Biochemist: The target is dephospho-CoA kinase from Candidatus Micrarchaeota: MIIGLTGMPGSGKTTIAKYLKEKYGFSLVSMSDAVKEKMKSESVEINNDSLRSFSQGLRDKFGMDIAARLTTDYIKHRTDNICIDGIRGPDEIRYFKEHMDGRFYVIGLVSESETRYERLMDRGRADDPHTVEGLKERDQKEIRFGIPEALKIVDFAVSNTTSIEELEKKIDSIINSIKG

The starting binder is: MSERLKRILELLEEIGVDPLEIMEFFEKQMVYKLDKQGFNPLEDPEKRKEYEEILEEYEKEFEEFLEKKKKQ

Modelled complex:
């Protein structure tokens, strides 16, 4: 089965991805992995700025679902369980639904913004903004990409307001529901 | 960007509403409905239908929220 994850930064996607890998043996694939492979094939040097520019150029030329198309091609011969991280728009979900032969399900994670910001500030990761204003600025970009619209068409929606253990129980219920 | 999202963002700009306020409204409403109503739409088709009803209710509340912002 293929599980896609979507949600705002700090909603719990990394926690779920880790849990799926450790308990259910999922392989993690990011949307950016497929974009990076395209960059390599075109001899484009990879860093944060070039990845952003290249990705935007692809979307300008080919549409908002281009990363999903590249990801589909990137994994098309795989038969193992895959978790796709980095789904940010409804066009990407639609593409995966149309091209994954009923193997694809998407989980949306929802948390209040203040809770998400507290989690991100407490973690202190070097690649995260270190001020609430920086976190809000990143959220603006994710909204414009389409995460709110993606969250409206997910197969499963999960709130993440309490403990990691409660979140894991919700994920177990989803996996059991898919398996039958 | 989808045509619907583009139209929404253009409307927000016209009436002076920050997209962050919209996301905060969405997150608050959806967390409340998913968690504190004791329902989880994740397990079966009947729960999926309940999730769709939540989205319809949200859309109505969202329109009311925008109307209030216009009058400000």
């Amino acid at each position: 089965m293929i599980i896609g994850l979507t949600g705002m930064p700090g909603s719990g996607k990394t926690t779920i991805a880790k849990y799926l890998k450790e308990k259910y043996g999922f392989s993690l694939v990011s949307m950016s992995d497929a974009v990076k492979e395209k960059m390599k094939s075109e001899s484009v040097e990879i860093n944060n700025d070039s990845l952003r520019s290249f990705s935007q150029g692809l979307r300008d030329k080919f549409g908002m679902d281009i990363a999903a198309r590249l990801t589909t091609d990137y994994i098309k011969h795989r038969t193992d369980n895959i978790c796709i991280d980095g789904i940010r728009g409804p066009d990407e979900i639609r593409y995966f639904k149309e091209h994954m032969d009923g193997r694809f399900y998407v989980i949306g994670l929802v948390s209040e913004s203040e809770t998400r910001y507290e989690r991100l500030m407490d973690r202190g990761r070097a690649d995260d903004p270190h001020t609430v204003e920086g976190l809000k600025e990143r959220d603006q970009k994710e909204i414009r990409f389409g995460i709110p619209e993606a969250l409206k068409i997910v197969d499963f929606a999960v709130s993440n307001t309490t403990s990691i253990e409660e979140l894991e129980k919700k994920i177990d219920s989803i996996i059991n529901s898919i398996k039958g | 960007m989808s045509e619907r999202l583009k139209r929404i963002l253009e409307l927000l700009e016209e009436i002076g509403v920050d997209p962050l306020e919209i996301m905060e409204f969405f997150e608050k409403q959806m967390v409340y409905k998913l968690d504190k109503q004791g329902f989880n739409p994740l397990e079966d088709p009947e729960k999926r239908k309940e999730y769709e009803e939540i989205l319809e209710e949200y859309e109505k509340e969202f329109e009311e929220f925008l109307e209030k912002k216009k009058k400000q």

Structural biologist: All structures and binding changes here are computational predictions, not measurements.

Biochemist: What do L20F and E27R do to the binder?

Structural biologist: They are predicted to be strongly deleterious, leaving no reliable pose. Both sit in helix 2, where L20 lay against the target's K136, D139 and Q140, and E27 formed a salt bridge with its R116. Arginine there would plausibly repel R116.

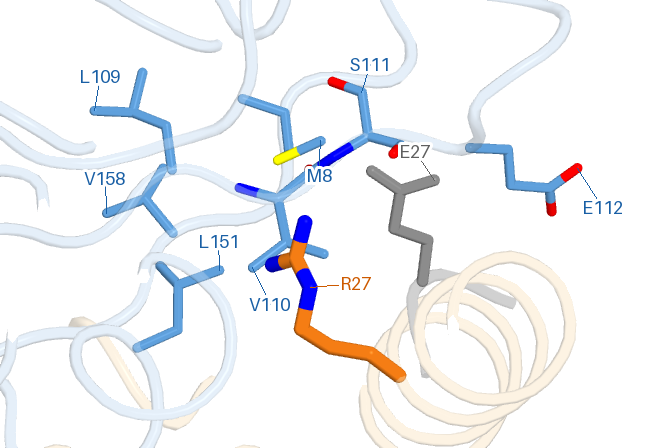
E27R overlaid on the earlier pose near target V110, S111 and E112, with the old side chain gray, the new orange and target residues blue. Throughout, dashed lines are the polar contacts of just the one model drawn; the text counts only contacts that most of the models share.

Biochemist: And L20D with E43I?

Structural biologist: The pair is expected to hurt badly, and the binder cannot be placed with confidence. Aspartate might be repelled by the target's D139, while isoleucine cannot make loop residue E43's side-chain hydrogen bond to target S173.

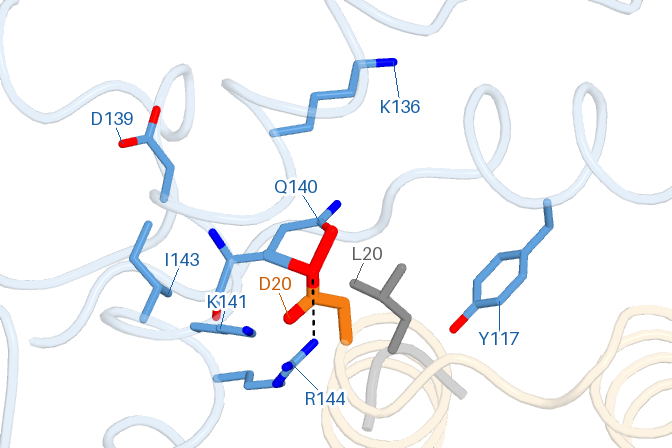
L20D beside target K136, D139 and Q140.

Biochemist: What about E27H and D44E?

Structural biologist: That variant is predicted to bind far worse, again without a dependable pose. Loop residue D44 had no lasting target contact, so suspicion falls on losing E27's charge and its hydrogen bond to the target's S113 backbone.

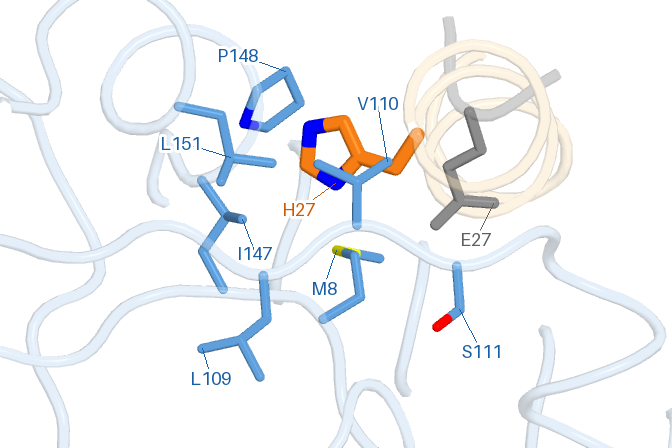
E27H overlaid on the earlier pose near target M8, V110 and S111.

Biochemist: How do F26A, E27D and E59K fare?

Structural biologist: They underperform severely in silico, with no trustworthy pose. Alanine removes a ring that rested on target L151 and K152, aspartate shortens the reach toward R116, and lysine reverses the helix 3 charge that paired with K152. Any could be responsible.

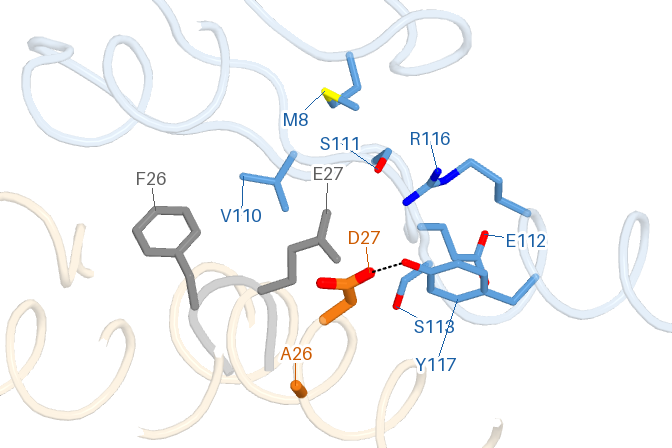
E27D and F26A, with target V110, S113 and R116.

Biochemist: What happens with L5N and I22F?

Structural biologist: They are predicted to be highly beneficial, making this the incumbent. In helix 1, N5 retains leucine's contact with target E149 and adds hydrogen bonds to the I143 and R144 backbone. In helix 2, F22 reaches target I143 and P148, where isoleucine made no consistent contact. Covering that hydrophobic patch probably helps, though the contributions cannot be separated.

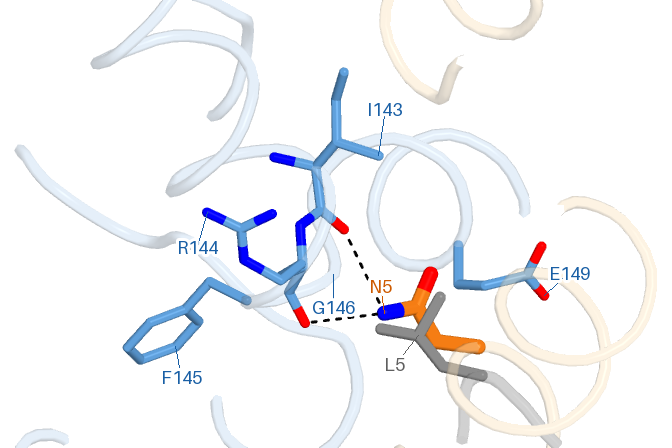
L5N beside target I143, R144 and E149.

Biochemist: Next, F26L and L42M?

Structural biologist: Against the incumbent, they are expected to hurt considerably. L26 still touches target P148 but loses L151, and the binder's N5 and E27 each lose a hydrogen bond. Loop residue M42 meets target F156 more fully than leucine did, apparently without compensating.

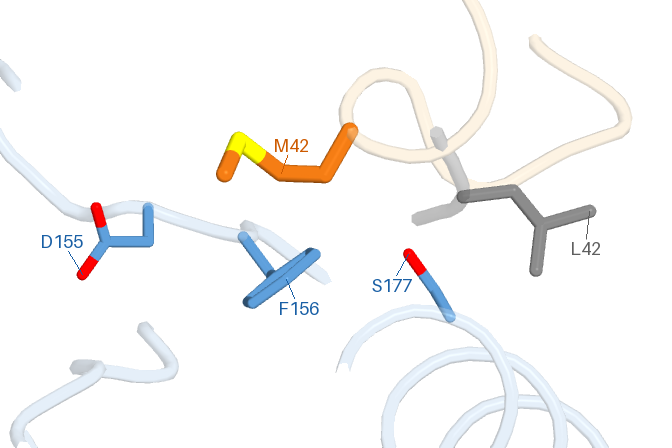
L42M near target D155 and F156, with the old binder overlaid on the new pose.

Biochemist: And N5F with L20N?

Structural biologist: This pair is predicted to bind better and is carried forward. F5 trades asparagine's hydrogen bonds for contact with target P148, while staying against E149. N20 keeps leucine's contacts and adds hydrogen bonds to target Q140 and the K136 backbone, so a neutral amide seems suited to this polar helix face. The binder's S2 also takes over from R4 in bonding to E149.

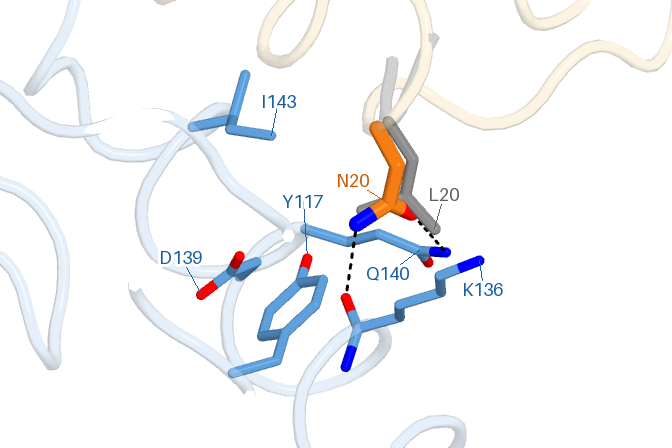
L20N beside target K136, D139 and Q140.

Biochemist: What of L9I and D35G?

Structural biologist: The prediction is strongly deleterious. Helix 1 position 9 only grazes the target either way. In helix 2, D35 hydrogen-bonded to target S159 and T161, whereas glycine keeps just a backbone bond to S159. The binder's L42 also loses its hold on target V154 and D155. These losses seem to outweigh new polar contacts elsewhere.

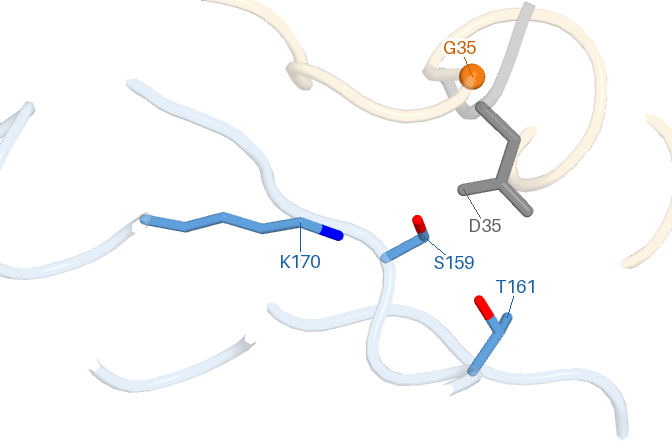
D35G near target S159, T161 and K170.

Biochemist: How about L55I and E59R?

Structural biologist: They are predicted to bind much worse, with no convincing pose. Both helix 3 residues engaged target K152, L55 through packing and E59 through a salt bridge. Arginine would oppose that charge, and branched isoleucine may fit less well.

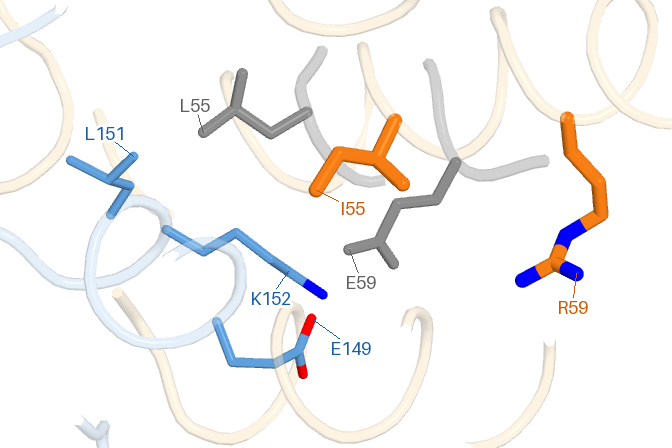
E59R and L55I overlaid on the earlier pose near target E149, L151 and K152.

Biochemist: What comes of M1H and E52W?

Structural biologist: They underperform by a wide margin in silico. Histidine loses the terminal methionine's contact with target E149, while tryptophan in helix 3 merely brushes K152, as glutamate did. The binder shifts, shedding contacts with target I143, V110 and F156, but the local changes hardly explain why.

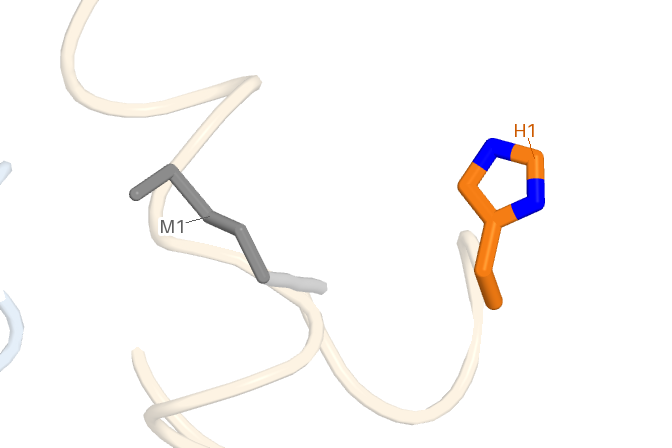
M1H with the old binder overlaid on the new pose and no target residue close enough to draw.

Biochemist: And D18S with E59D?

Structural biologist: That is expected to hurt greatly. Loop position 18 gives up only a faint contact with target Q140. D59 stays negative but loses the K152 salt bridge, suggesting that length matters as well as charge. The binder's S2 also loses its hydrogen bonds to target E149.

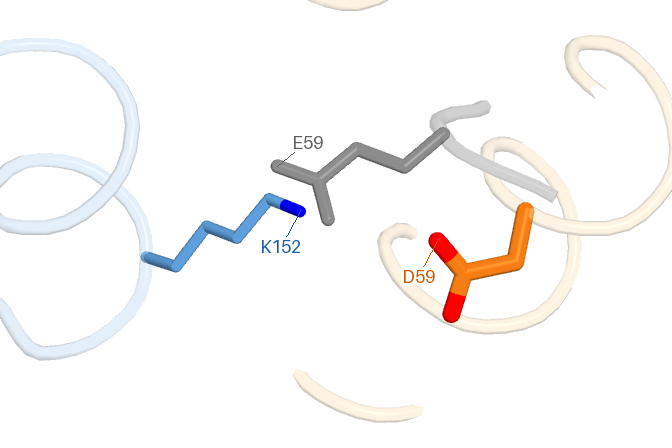
E59D near target K152, with the old binder overlaid on the new pose.

Biochemist: What do D18A and L34Q give?

Structural biologist: A far worse predicted binder, whose placement is uncertain. D18 was peripheral, but L34 in helix 2 covered the target's strand residues V110, A157 and S159. A polar amide on this largely hydrophobic surface is the likelier cause.

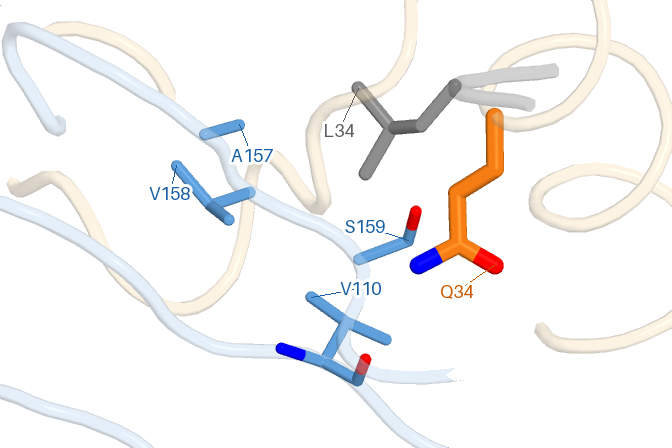
L34Q overlaid on the earlier pose near target V110, A157 and S159.

Biochemist: How do E13D, N40M and L42G compare?

Structural biologist: They outperform the incumbent in silico and replace it. In helix 1, D13 forms a salt bridge with target R144 that E13 lacked. In the loop, M40 makes a backbone-to-backbone hydrogen bond with target A157, and G42 keeps one with D155 despite losing leucine's packing. The loop seems to rely on its backbone, though no substitution can be credited alone.

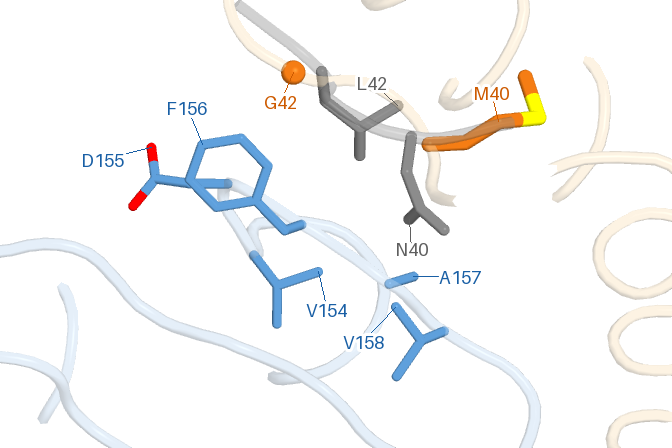
L42G and N40M along target D155, F156 and A157.

Biochemist: What about P41V and Y51F?

Structural biologist: They are predicted to be deleterious. V41 contacts target F156 and A157, whereas proline touched D155. In helix 3, F51 lacks the hydroxyl that bonded to the target's L151 backbone, and loses contact with K152 and V154. That hydroxyl may hold the ring in place.

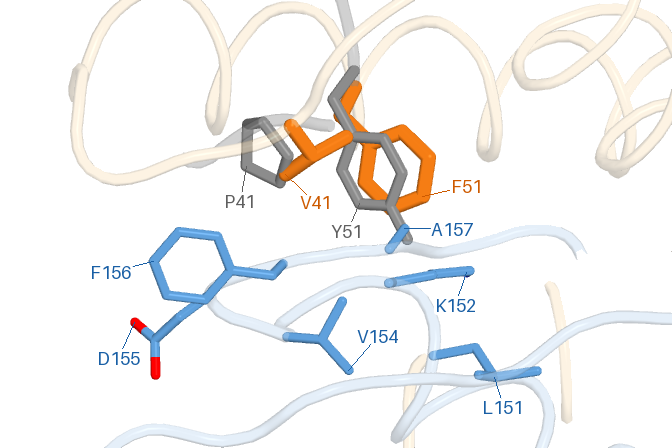
Y51F and P41V near target L151, V154, F156 and A157.

Biochemist: And L9D with L34N?

Structural biologist: Predicted binding is much worse. D9 meets target R144 and N34 hydrogen-bonds to S159, but leucine's contacts with V110 and A157 vanish. The pose shifts, and the binder's F5 leaves target P148. As with glutamine, polarity at 34 looks costly.

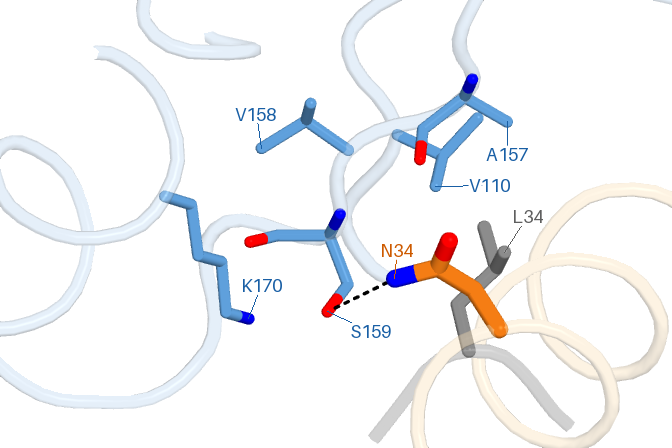
L34N near target V110, A157 and S159.

Biochemist: What is the effect of D18S with E27N?

Structural biologist: It is expected to hurt, so the incumbent stays. S18 hydrogen-bonds to target Q140, but the binder's N20 loses that partner. N27 bonds to the target's S111 backbone while forfeiting glutamate's S113 hydrogen bonds and R116 salt bridge, probably a poor exchange.

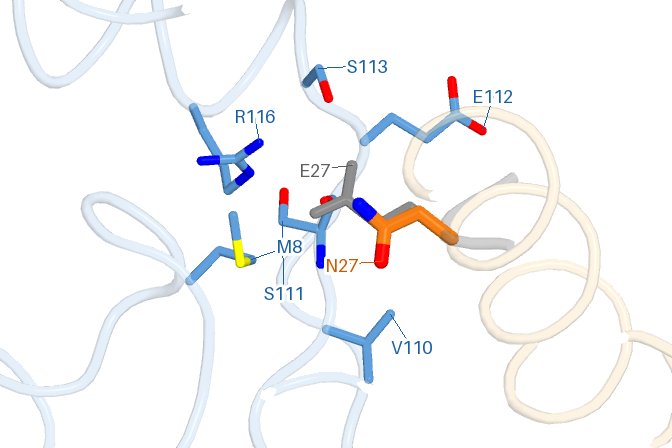
E27N beside target S111, S113 and R116.

Biochemist: Which design is best overall?

Structural biologist: The one carrying L5F, E13D, L20N, I22F, N40M and L42G, predicted to bind far better than the start: MSERFKRILELLDEIGVDPNEFMEFFEKQMVYKLDKQGFMPGEDPEKRKEYEEILEEYEKEFEEFLEKKKKQ

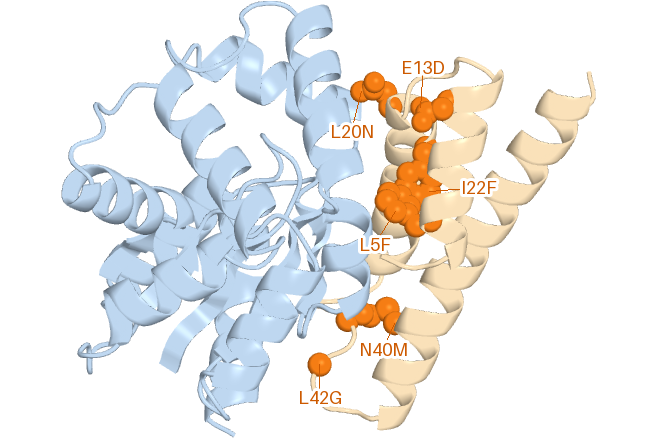
The final complex, with the target pale blue, the binder pale orange and side chains changed from the start as orange spheres.

Biochemist: So what does this target want from a binder?

Structural biologist: The predictions favor hydrophobic cover for two patches: binder F5, F22, M23 and F26 around target P148, and binder M30, V31 and L34 around target V110.

They also favor well-placed polar partners. The binder's E27 pairs with target S113 and R116, E59 with K152, D13 with R144, N20 with K136 and Q140, and D35 with S159 and T161. Its Y51 hydroxyl and the backbone at 40 and 42 bond to the target's main chain.

They argue against shortening or reversing the glutamates at 27 and 59, making 34 polar, shrinking F26, or removing the polar groups at 35 and 51. Since substitutions always came in combination, each preference remains an inference.